Changing a minibinder against a Helicobacter DUF1104 protein

The target is a DUF1104 domain-containing protein from an unclassified Helicobacter.

Target sequence: MKKYFVCLFLLFATVCVADNWRDLNELHKDLKNVGLDDVQEKAVKKLFKQYHHQLKDWWKANGQTDALIMRFFSQEGFNIEEIKNKLNNIHHKKIKLDLDFLQELHSILNEEQRCKISKEFGEDD

Starting binder: MDFFDIVKLVADKIEEQIKTSKDYKAIKKIAEDAKKYLLKYLDESKESDNTFEKLYVDQIIDMVLVKIDNAAAAQ

Modelled complex:
């Protein structure tokens, strides 16, 4: 009995660590401290403003999608294929906006700065 | 606990209220007031560069505001 609780807890902790990269809205502190020059700082601030706008629009669309799916769930005709298509569409949009952000951020930063950001997520020490 | 951690904690606490309360108007006012006070605190700060902090407050609280609006619309 007690051995199973320890094993389950360790698995649970491992899963929690895997979610941190998806939270790109937590990079503000790391990027403030990575040693940006003035040109890079302007570009990063502009990138955050663009991402904020895109993310806000996405959250609105995601909420509308969730509401629509729950309306289908309440009805007799619960069409799984239509729901799957709607979920795929909204999630593909999120992946694209996140990858576009990461691609632009990669182009702004130099190799040393990118390595520092990667270590911050990896908990090197 | 730094300013970024405080903003995240405030946002998380407001988001918890969305799940436990149905008074979405009151929760929305709390979120709007929190954003206003956090931005005012940063504007009155003697630190010369808090733009990343302002961008974080804007982004995180606006996401909570959208979640409140979504929850209200789902009623």
């Amino acid at each position: 009995m007690k051995k199973y609780f320890v094993c389950l807890f360790l698995l649970f902790a491992t899963v929690c660590v895997a979610d941190n990269w998806r939270d790109l809205n937590e990079l503000h502190k790391d990027l403030k401290n990575v040693g940006l020059d003035d040109v890079q700082e302007k570009a990063v601030k502009k990138l955050f403003k663009q991402y904020h706008h895109q993310l806000k629009d996405w959250w609105k669309a995601n909420g509308q999608t969730d509401a629509l799916i729950m309306r289908f769930f309440s009805q007799e005709g619960f069409n799984i294929e239509e729901i799957k298509n709607k979920l795929n569409n909204i999630h593909h949009k999120k992946i694209k906006l996140d990858l576009d952000f990461l691609q632009e951020l990669h182009s702004i930063l130099n190799e040393e700065q990118r390595c520092k950001i990667s270590k911050e997520f990896g908990e090197d020490d | 606990m730094d300013f970024f951690d405080i903003v995240k904690l405030v946002a998380d606490k407001i988001e918890e209220q969305i799940k436990t309360s149905k008074d979405y108007k009151a929760i929305k006012k709390i979120a709007e007031d929190a954003k206003k006070y956090l931005l005012k605190y940063l504007d009155e700060s003697k630190e010369s560069d808090n733009t990343f902090e302002k961008l974080y407050v804007d982004q995180i609280i606006d996401m909570v505001l959208v979640k409140i609006d979504n929850a209200a619309a789902a009623q």

Every structure and binding outcome here is a prediction from modelling, not a measurement.

Q: Is changing Gln59 to Met, in the binder's third helix, a gain or a loss for binding?

A: A predicted gain, so this variant becomes the incumbent, the design to beat. Gln lay against target Asn25 and His52. Met keeps His52 and reaches His28 and Phe48, suggesting that a flexible, nonpolar chain suits these rings better than an amide does.

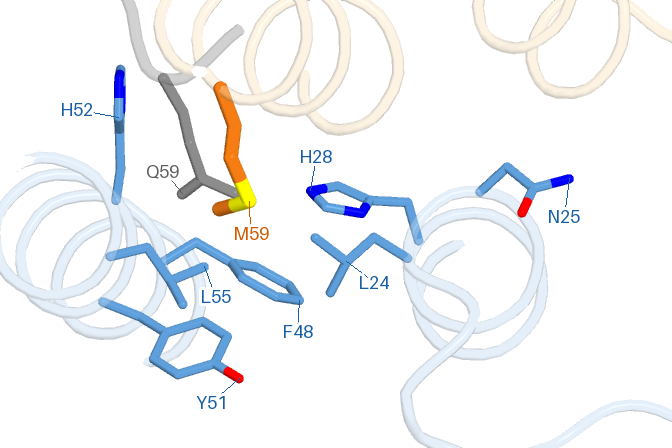
Gln59 to Met near target His28, Phe48 and His52, with the old side chain gray, the new one orange and target residues blue. Throughout, dashed lines are the polar contacts of just the one model drawn; the text goes by what most predictions agree on, which may be fewer bonds.

Q: Would discarding the variant with Phe4 to Glu and Met63 to Leu mean missing a better binder?

A: No, predicted binding declines sharply. Glu4, in the first helix, forms a salt bridge with target Lys32 but gives up the contact Phe had with His28. Leu63 trades target Trp59 for Lys56. Either lost ring contact could be responsible.

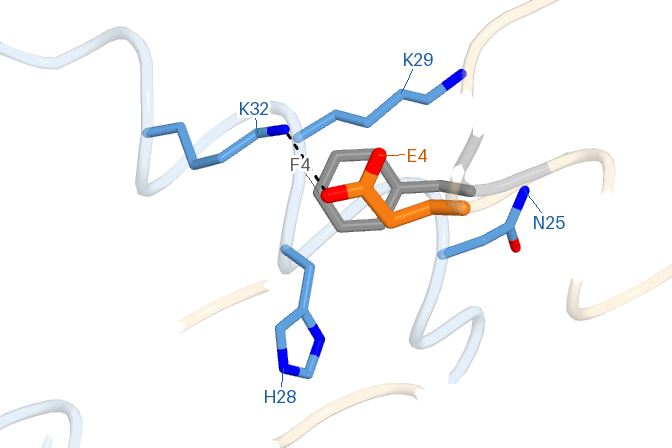
Phe4 to Glu, with target Asn25, His28, Lys29 and Lys32.

Q: How do Met59 to Gln and Met63 to Gln affect the favourability of binding?

A: It falls steeply in the model. Gln59 lets go of target His28 and Phe48, while Gln63 hydrogen-bonds to Asn25 but leaves the target's Leu55. The new bond apparently cannot repay the lost nonpolar contact.

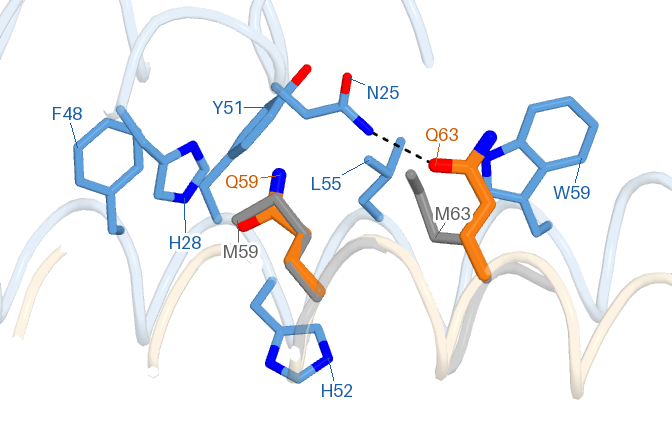
Met59 to Gln and Met63 to Gln, the old binder overlaid on the new pose, near target Asn25, Phe48 and Trp59.

Q: Following Asp2 to Ser, Gln17 to Met and Met59 to Phe, how does the binder compare with the incumbent?

A: It is expected to bind far worse. Ser2 loses the salt bridge to target Lys29, and position 17 is off the interface. Phe59 meets target Leu24, His52 and Leu55 but misses His28 and Phe48. A rigid ring may fit less well than Met, though the lost charge pair could matter too.

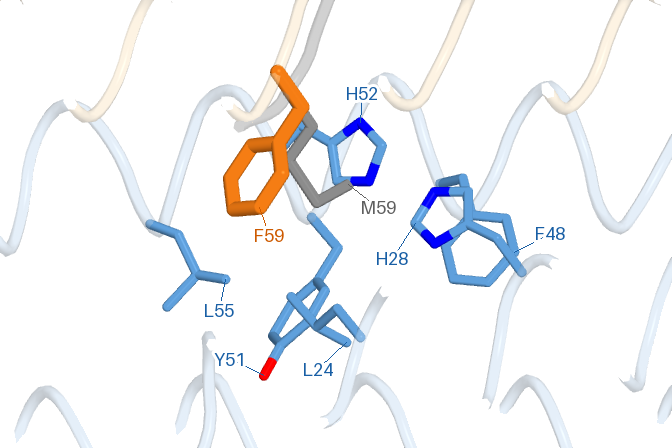
Met59 to Phe among target Leu24, His28, Phe48, His52 and Leu55.

Q: Is binding impaired by Asp62 to Tyr, Val66 to Gln and Asn70 to Trp?

A: Yes, severely, by prediction. These third-helix changes remove hydrogen bonds from Asp62 to target His52 and from Asn70 to the backbone of target Trp59. Gln66 keeps only Trp59, and Trp70 meets target Leu10 as the binder shifts. The larger side chains may not fit the original arrangement.

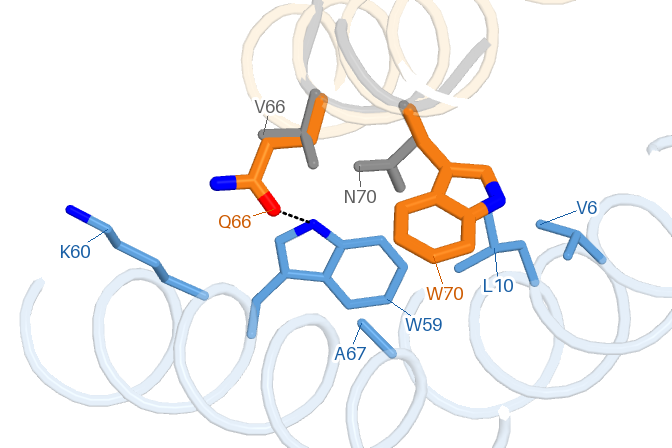
Asn70 to Trp and Val66 to Gln, the old binder overlaid on the new pose, near target Leu10, Trp59 and Lys60.

Q: Would you call Ile60 to Gln with Met63 to Lys a gain or a loss?

A: Seemingly a gain in modelled binding, and both changes join the incumbent. Ile60 had no stable contact, whereas Gln hydrogen-bonds to the backbone of target Asn25. Lys63 leaves the target's Leu55 but stays against Trp59, plausibly using its long hydrocarbon stem. The binder also shifts, and its Lys8 pairs with target Glu26, so the credit cannot be divided.

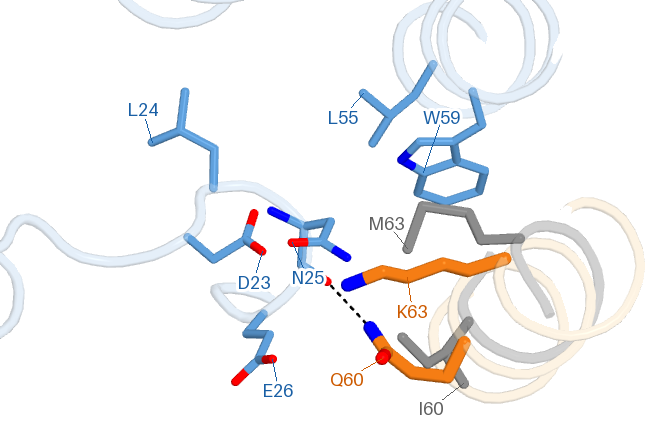
Met63 to Lys and Ile60 to Gln, with target Asn25, Glu26, Leu55 and Trp59.

Q: Would dropping the variant with Ile30 to Tyr, Tyr37 to Asp and Asp58 to Glu forfeit a better binder?

A: Yes, it is predicted to bind better, and all three changes carry forward. Positions 30 and 37, in the second helix, have no steady contact with the target. Asp58 only grazed target His52, while Glu58 makes a backbone hydrogen bond with it, and binder Tyr56 regains a hydrogen bond to target Glu26. Those bonds may explain the gain, but no change is tested alone.

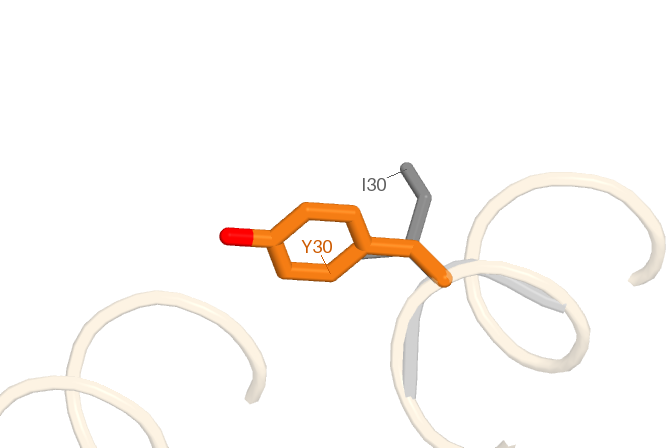
Ile30 to Tyr, with no target residue near enough to draw.

Q: What do Phe52 to Tyr, Gln60 to Lys and Lys63 to Phe do to the favourability of binding?

A: The computed favourability drops greatly. Binder Phe52 nestles among target Lys32, Leu36, Glu41, Val44, Lys45 and Phe48. Tyr loses Leu36 and Val44, perhaps because its hydroxyl is unwelcome in that greasy recess. Lys60 swaps the bond to target Asn25 for a salt bridge with Glu26, and Phe63 still touches Trp59.

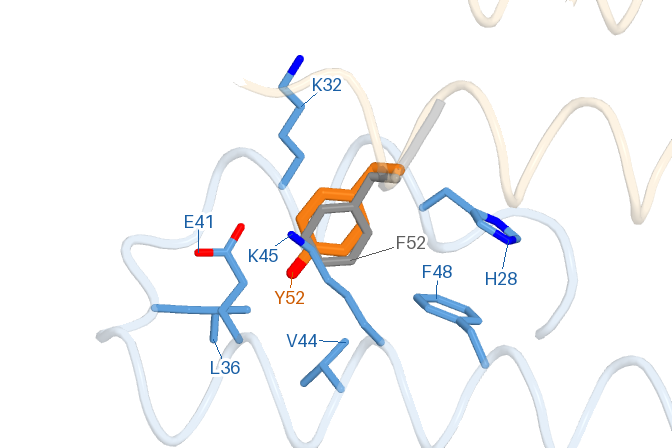
Phe52 to Tyr among target Lys32, Leu36, Val44 and Phe48.

Q: With Gln17 to Met and Glu44 to Asn, how does the binder measure up to the incumbent?

A: It is predicted to bind comparably. Neither position engages the target steadily, before or after, and the incumbent stays.

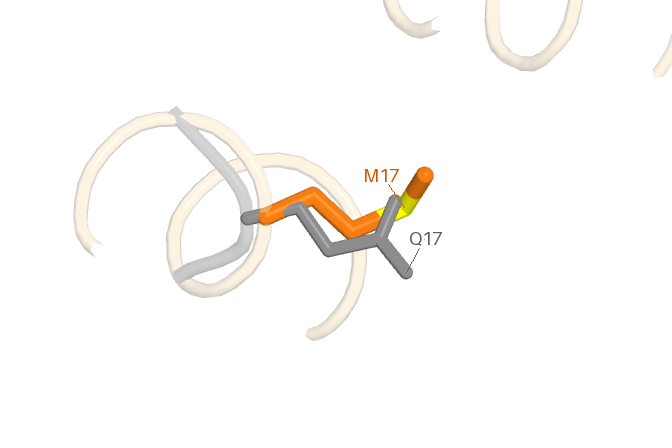
Gln17 to Met, the old binder overlaid on the new pose, with no target residue close enough to show.

Q: Does Gln17 to Met alone impair binding?

A: No, modelled binding is preserved, though the change is not adopted. It adds no contact, and its neutrality suggests that the earlier loss came from Ser2, Phe59 or both.

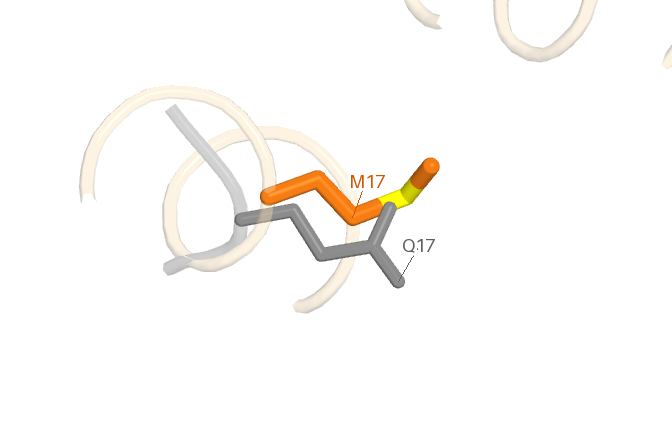
Gln17 to Met, with no target residue within drawing range.

Q: In your view, do Lys35 to Phe, Asp49 to Asn and Met59 to Gln add up to a gain or a loss?

A: A large predicted loss. Position 35 stays clear of the target. In the loop before the third helix, Asn49 exchanges a salt bridge with target Lys45 for hydrogen bonds with Lys32 and Glu41. Gln59 bonds to the backbone of target Asn25 but abandons His28 and Leu55, and binder Lys8 parts from Glu26.

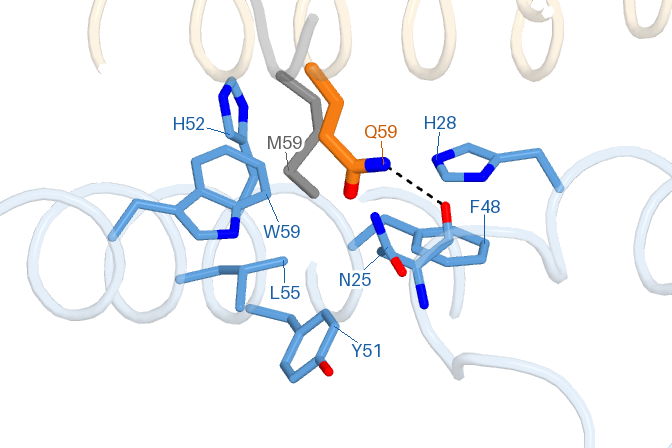
Met59 to Gln, with target Asn25, His28, His52 and Leu55.

Q: If the variant with Phe4 to Tyr, Thr51 to Asp and Val66 to Tyr leaves the panel, is a better binder missed?

A: No, it is expected to bind much more weakly. Asp51 gains a salt bridge with target Lys45, but Tyr4 loses Lys32 and Tyr66 trades Lys60 for Lys56. Binder Glu58 and Met59 also lose contacts, hinting that the extra bulk unsettles the fit.

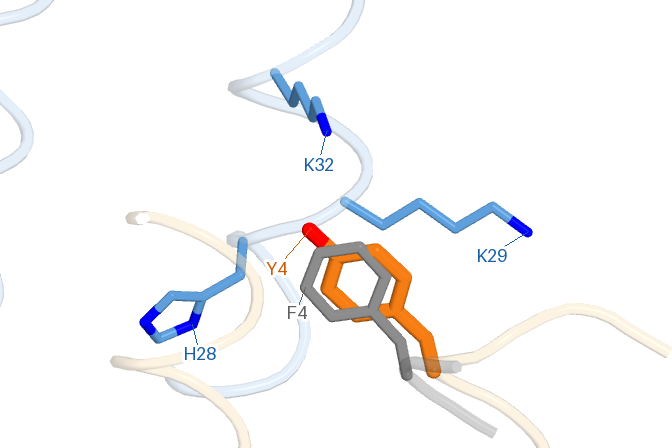
Phe4 to Tyr beside target His28, Lys29 and Lys32.

Q: How is the favourability of binding affected by Lys8 to Asn and Gln60 to Thr?

A: It goes far down in the prediction. The salt bridge from Lys8 to target Glu26 and the bond from Gln60 to the Asn25 backbone both vanish. The shorter replacements probably cannot span the gap.

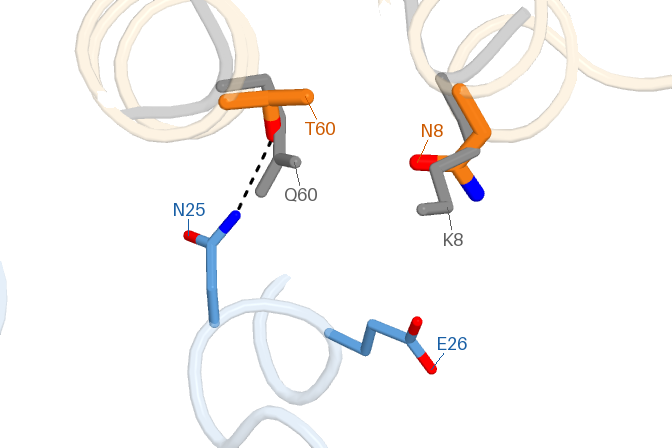
Lys8 to Asn and Gln60 to Thr, with target Asn25 and Glu26.

Q: Following Ile6 to Arg, how does the binder compare with the incumbent?

A: Its predicted binding is about the same, so Ile6 stays. Although this position lies in the first helix between Phe4 and Lys8, neither side chain there holds a contact with the target.

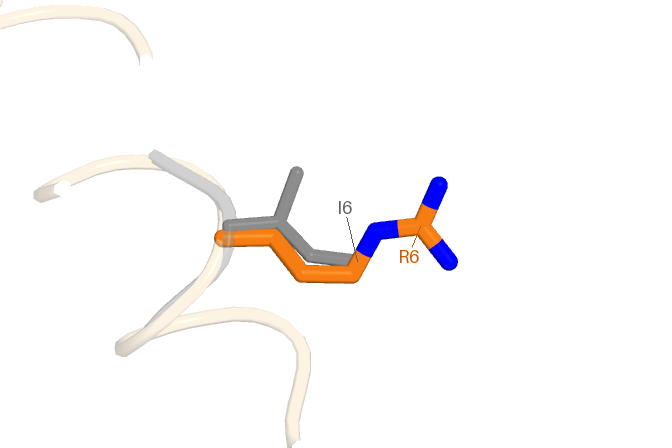
Ile6 to Arg, the old binder overlaid on the new pose, with no target residue near enough to draw.

Q: Is binding impaired by Leu55 to Lys and Lys63 to Arg?

A: Yes, heavily, in the model. Binder Leu55 rested against target Lys45 and Lys49. Lys keeps only Lys45 and brings positive charge to an already positive patch, a plausible source of repulsion. Arg63 keeps target Trp59, but the salt bridge between binder Lys8 and target Glu26 breaks.

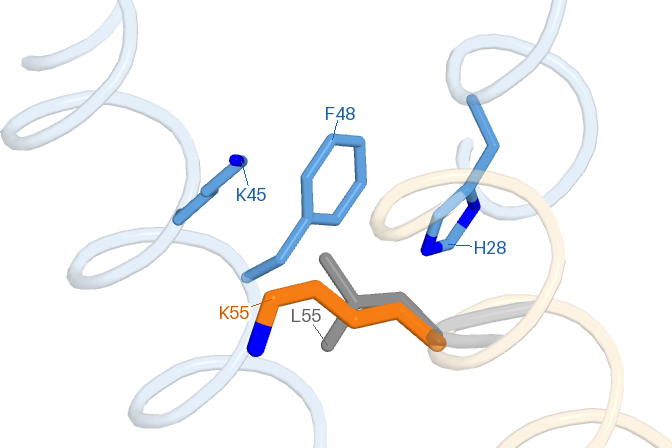
Leu55 to Lys, the old binder overlaid on the new pose, with target His28, Lys45 and Phe48.

Q: Are Val66 to Met and Asn70 to His, taken together, a gain or a loss?

A: Seemingly a loss in computed binding. Met66 touches target Trp59 and Lys60 just as Val did. His70 remains by Gly63 but lacks the hydrogen bond to the Trp59 backbone, which may have helped secure this end of the helix.

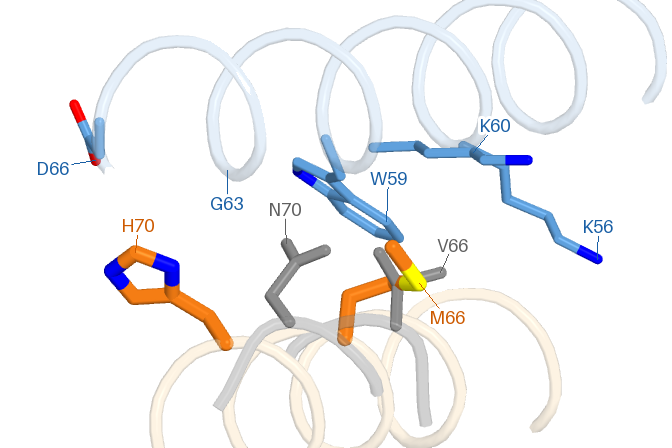
Val66 to Met and Asn70 to His near target Trp59, Lys60 and Gly63.

Q: Would setting aside Asp49 to Asn mean overlooking a better binder?

A: No, it is predicted to bind about equally, and Asp49 remains. Asp pairs with target Lys45 but sits near the like-charged Glu41. Asn gives up the pair and hydrogen-bonds to Glu41 instead, so the effects may cancel.

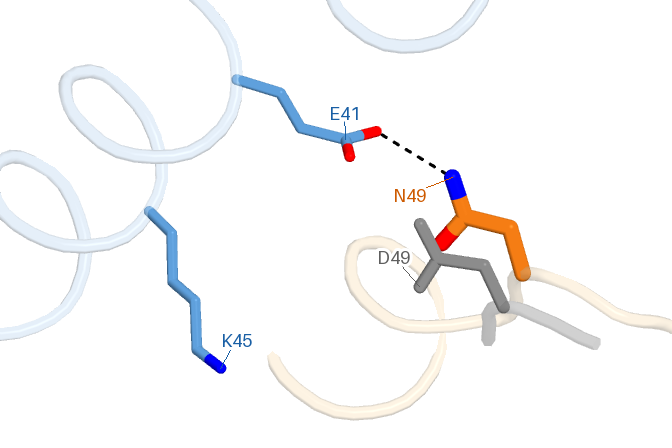
Asp49 to Asn, with target Glu41 and Lys45.

Q: How favourable is binding after Phe4 to Leu, Phe52 to Ala and Leu55 to Asn?

A: Far less so, by prediction, and the model finds no reliable placement for the binder. The new contacts therefore cannot be read. The original residues covered much of the target surface from His28 to Lys49, so shrinking them or making them polar probably removes the main anchorage.

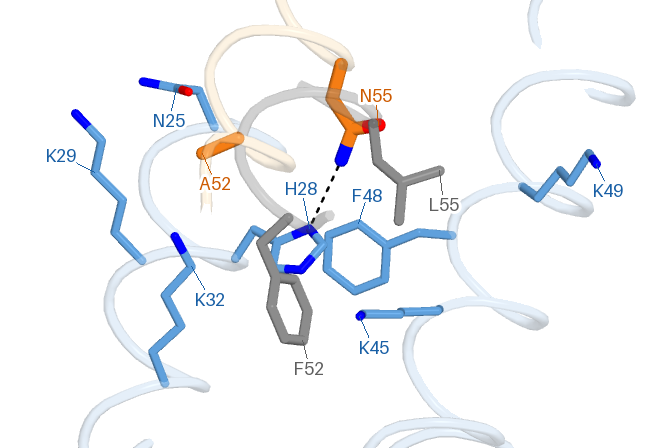
Phe52 to Ala and Leu55 to Asn, with target Lys32, Lys45, Phe48 and Lys49.

Q: With Asp49 to Asn and Met59 to Gln, where does the binder stand against the incumbent?

A: It is expected to bind worse. Asn49 loses the salt bridge to target Lys45, and Gln59 again leaves target His28 and Leu55. Since Asn49 alone was neutral, Gln59 is the likely cause.

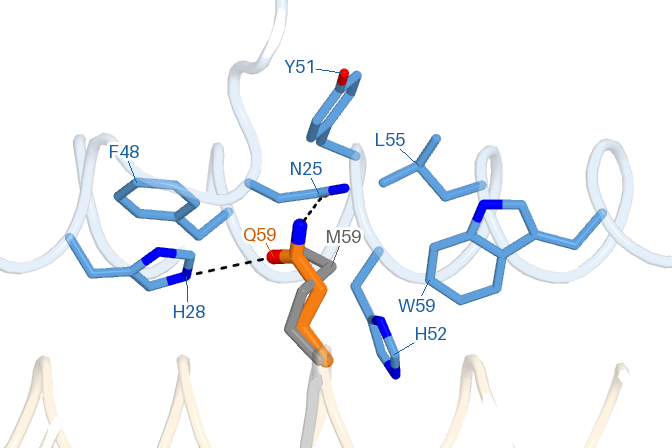
Met59 to Gln near target Asn25, His28, His52 and Leu55.

The best design overall carries Ile30 to Tyr, Tyr37 to Asp, Asp58 to Glu, Gln59 to Met, Ile60 to Gln and Met63 to Lys. It is predicted to bind far better than the start, with a confidently modelled interface.

Final binder: MDFFDIVKLVADKIEEQIKTSKDYKAIKKYAEDAKKDLLKYLDESKESDNTFEKLYVEMQIDKVLVKIDNAAAAQ

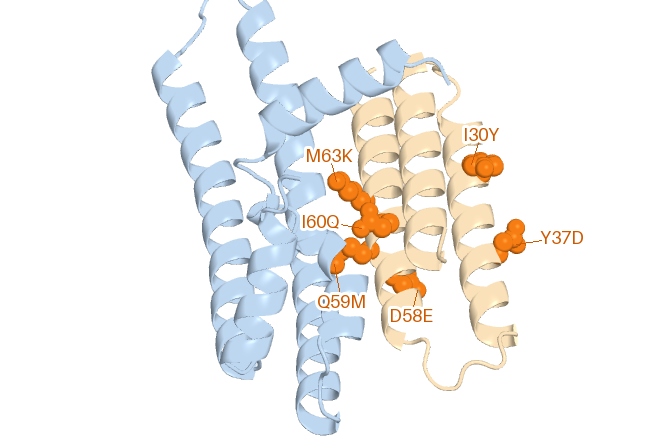
The whole final complex, with the target pale blue, the binder pale orange and side chains that differ from the start as orange spheres.

The predictions favor a nonpolar centre on the binder's third helix. Met59, beside target His28, His52 and Leu55, has the clearest support. Mostly combined changes also argue for Phe52 in the recess by target Leu36, Val44 and Phe48, Leu55 against the stems of target Lys45 and Lys49, and first-helix Phe4 against target His28, Lys29 and Lys32.

Around that centre, they favor polar side chains that reach their partners: binder Asp2 to target Lys29, Lys8 to Glu26, Gln60 to the Asn25 backbone, Asp62 to His52 and Lys56, and Asn70 to the Trp59 backbone. Binder Glu58 sits by target His52, while Lys63 and compact Val66 cover target Trp59. Position 49 accepts Asp or Asn.

The modelled results discourage Gln at binder position 59 and, less certainly, Tyr or Ala at 52, positive charge at 55, short side chains at 8 and 60, and added bulk at 62, 66 and 70. Above all, they caution against giving up close nonpolar contact for a new salt bridge or hydrogen bond.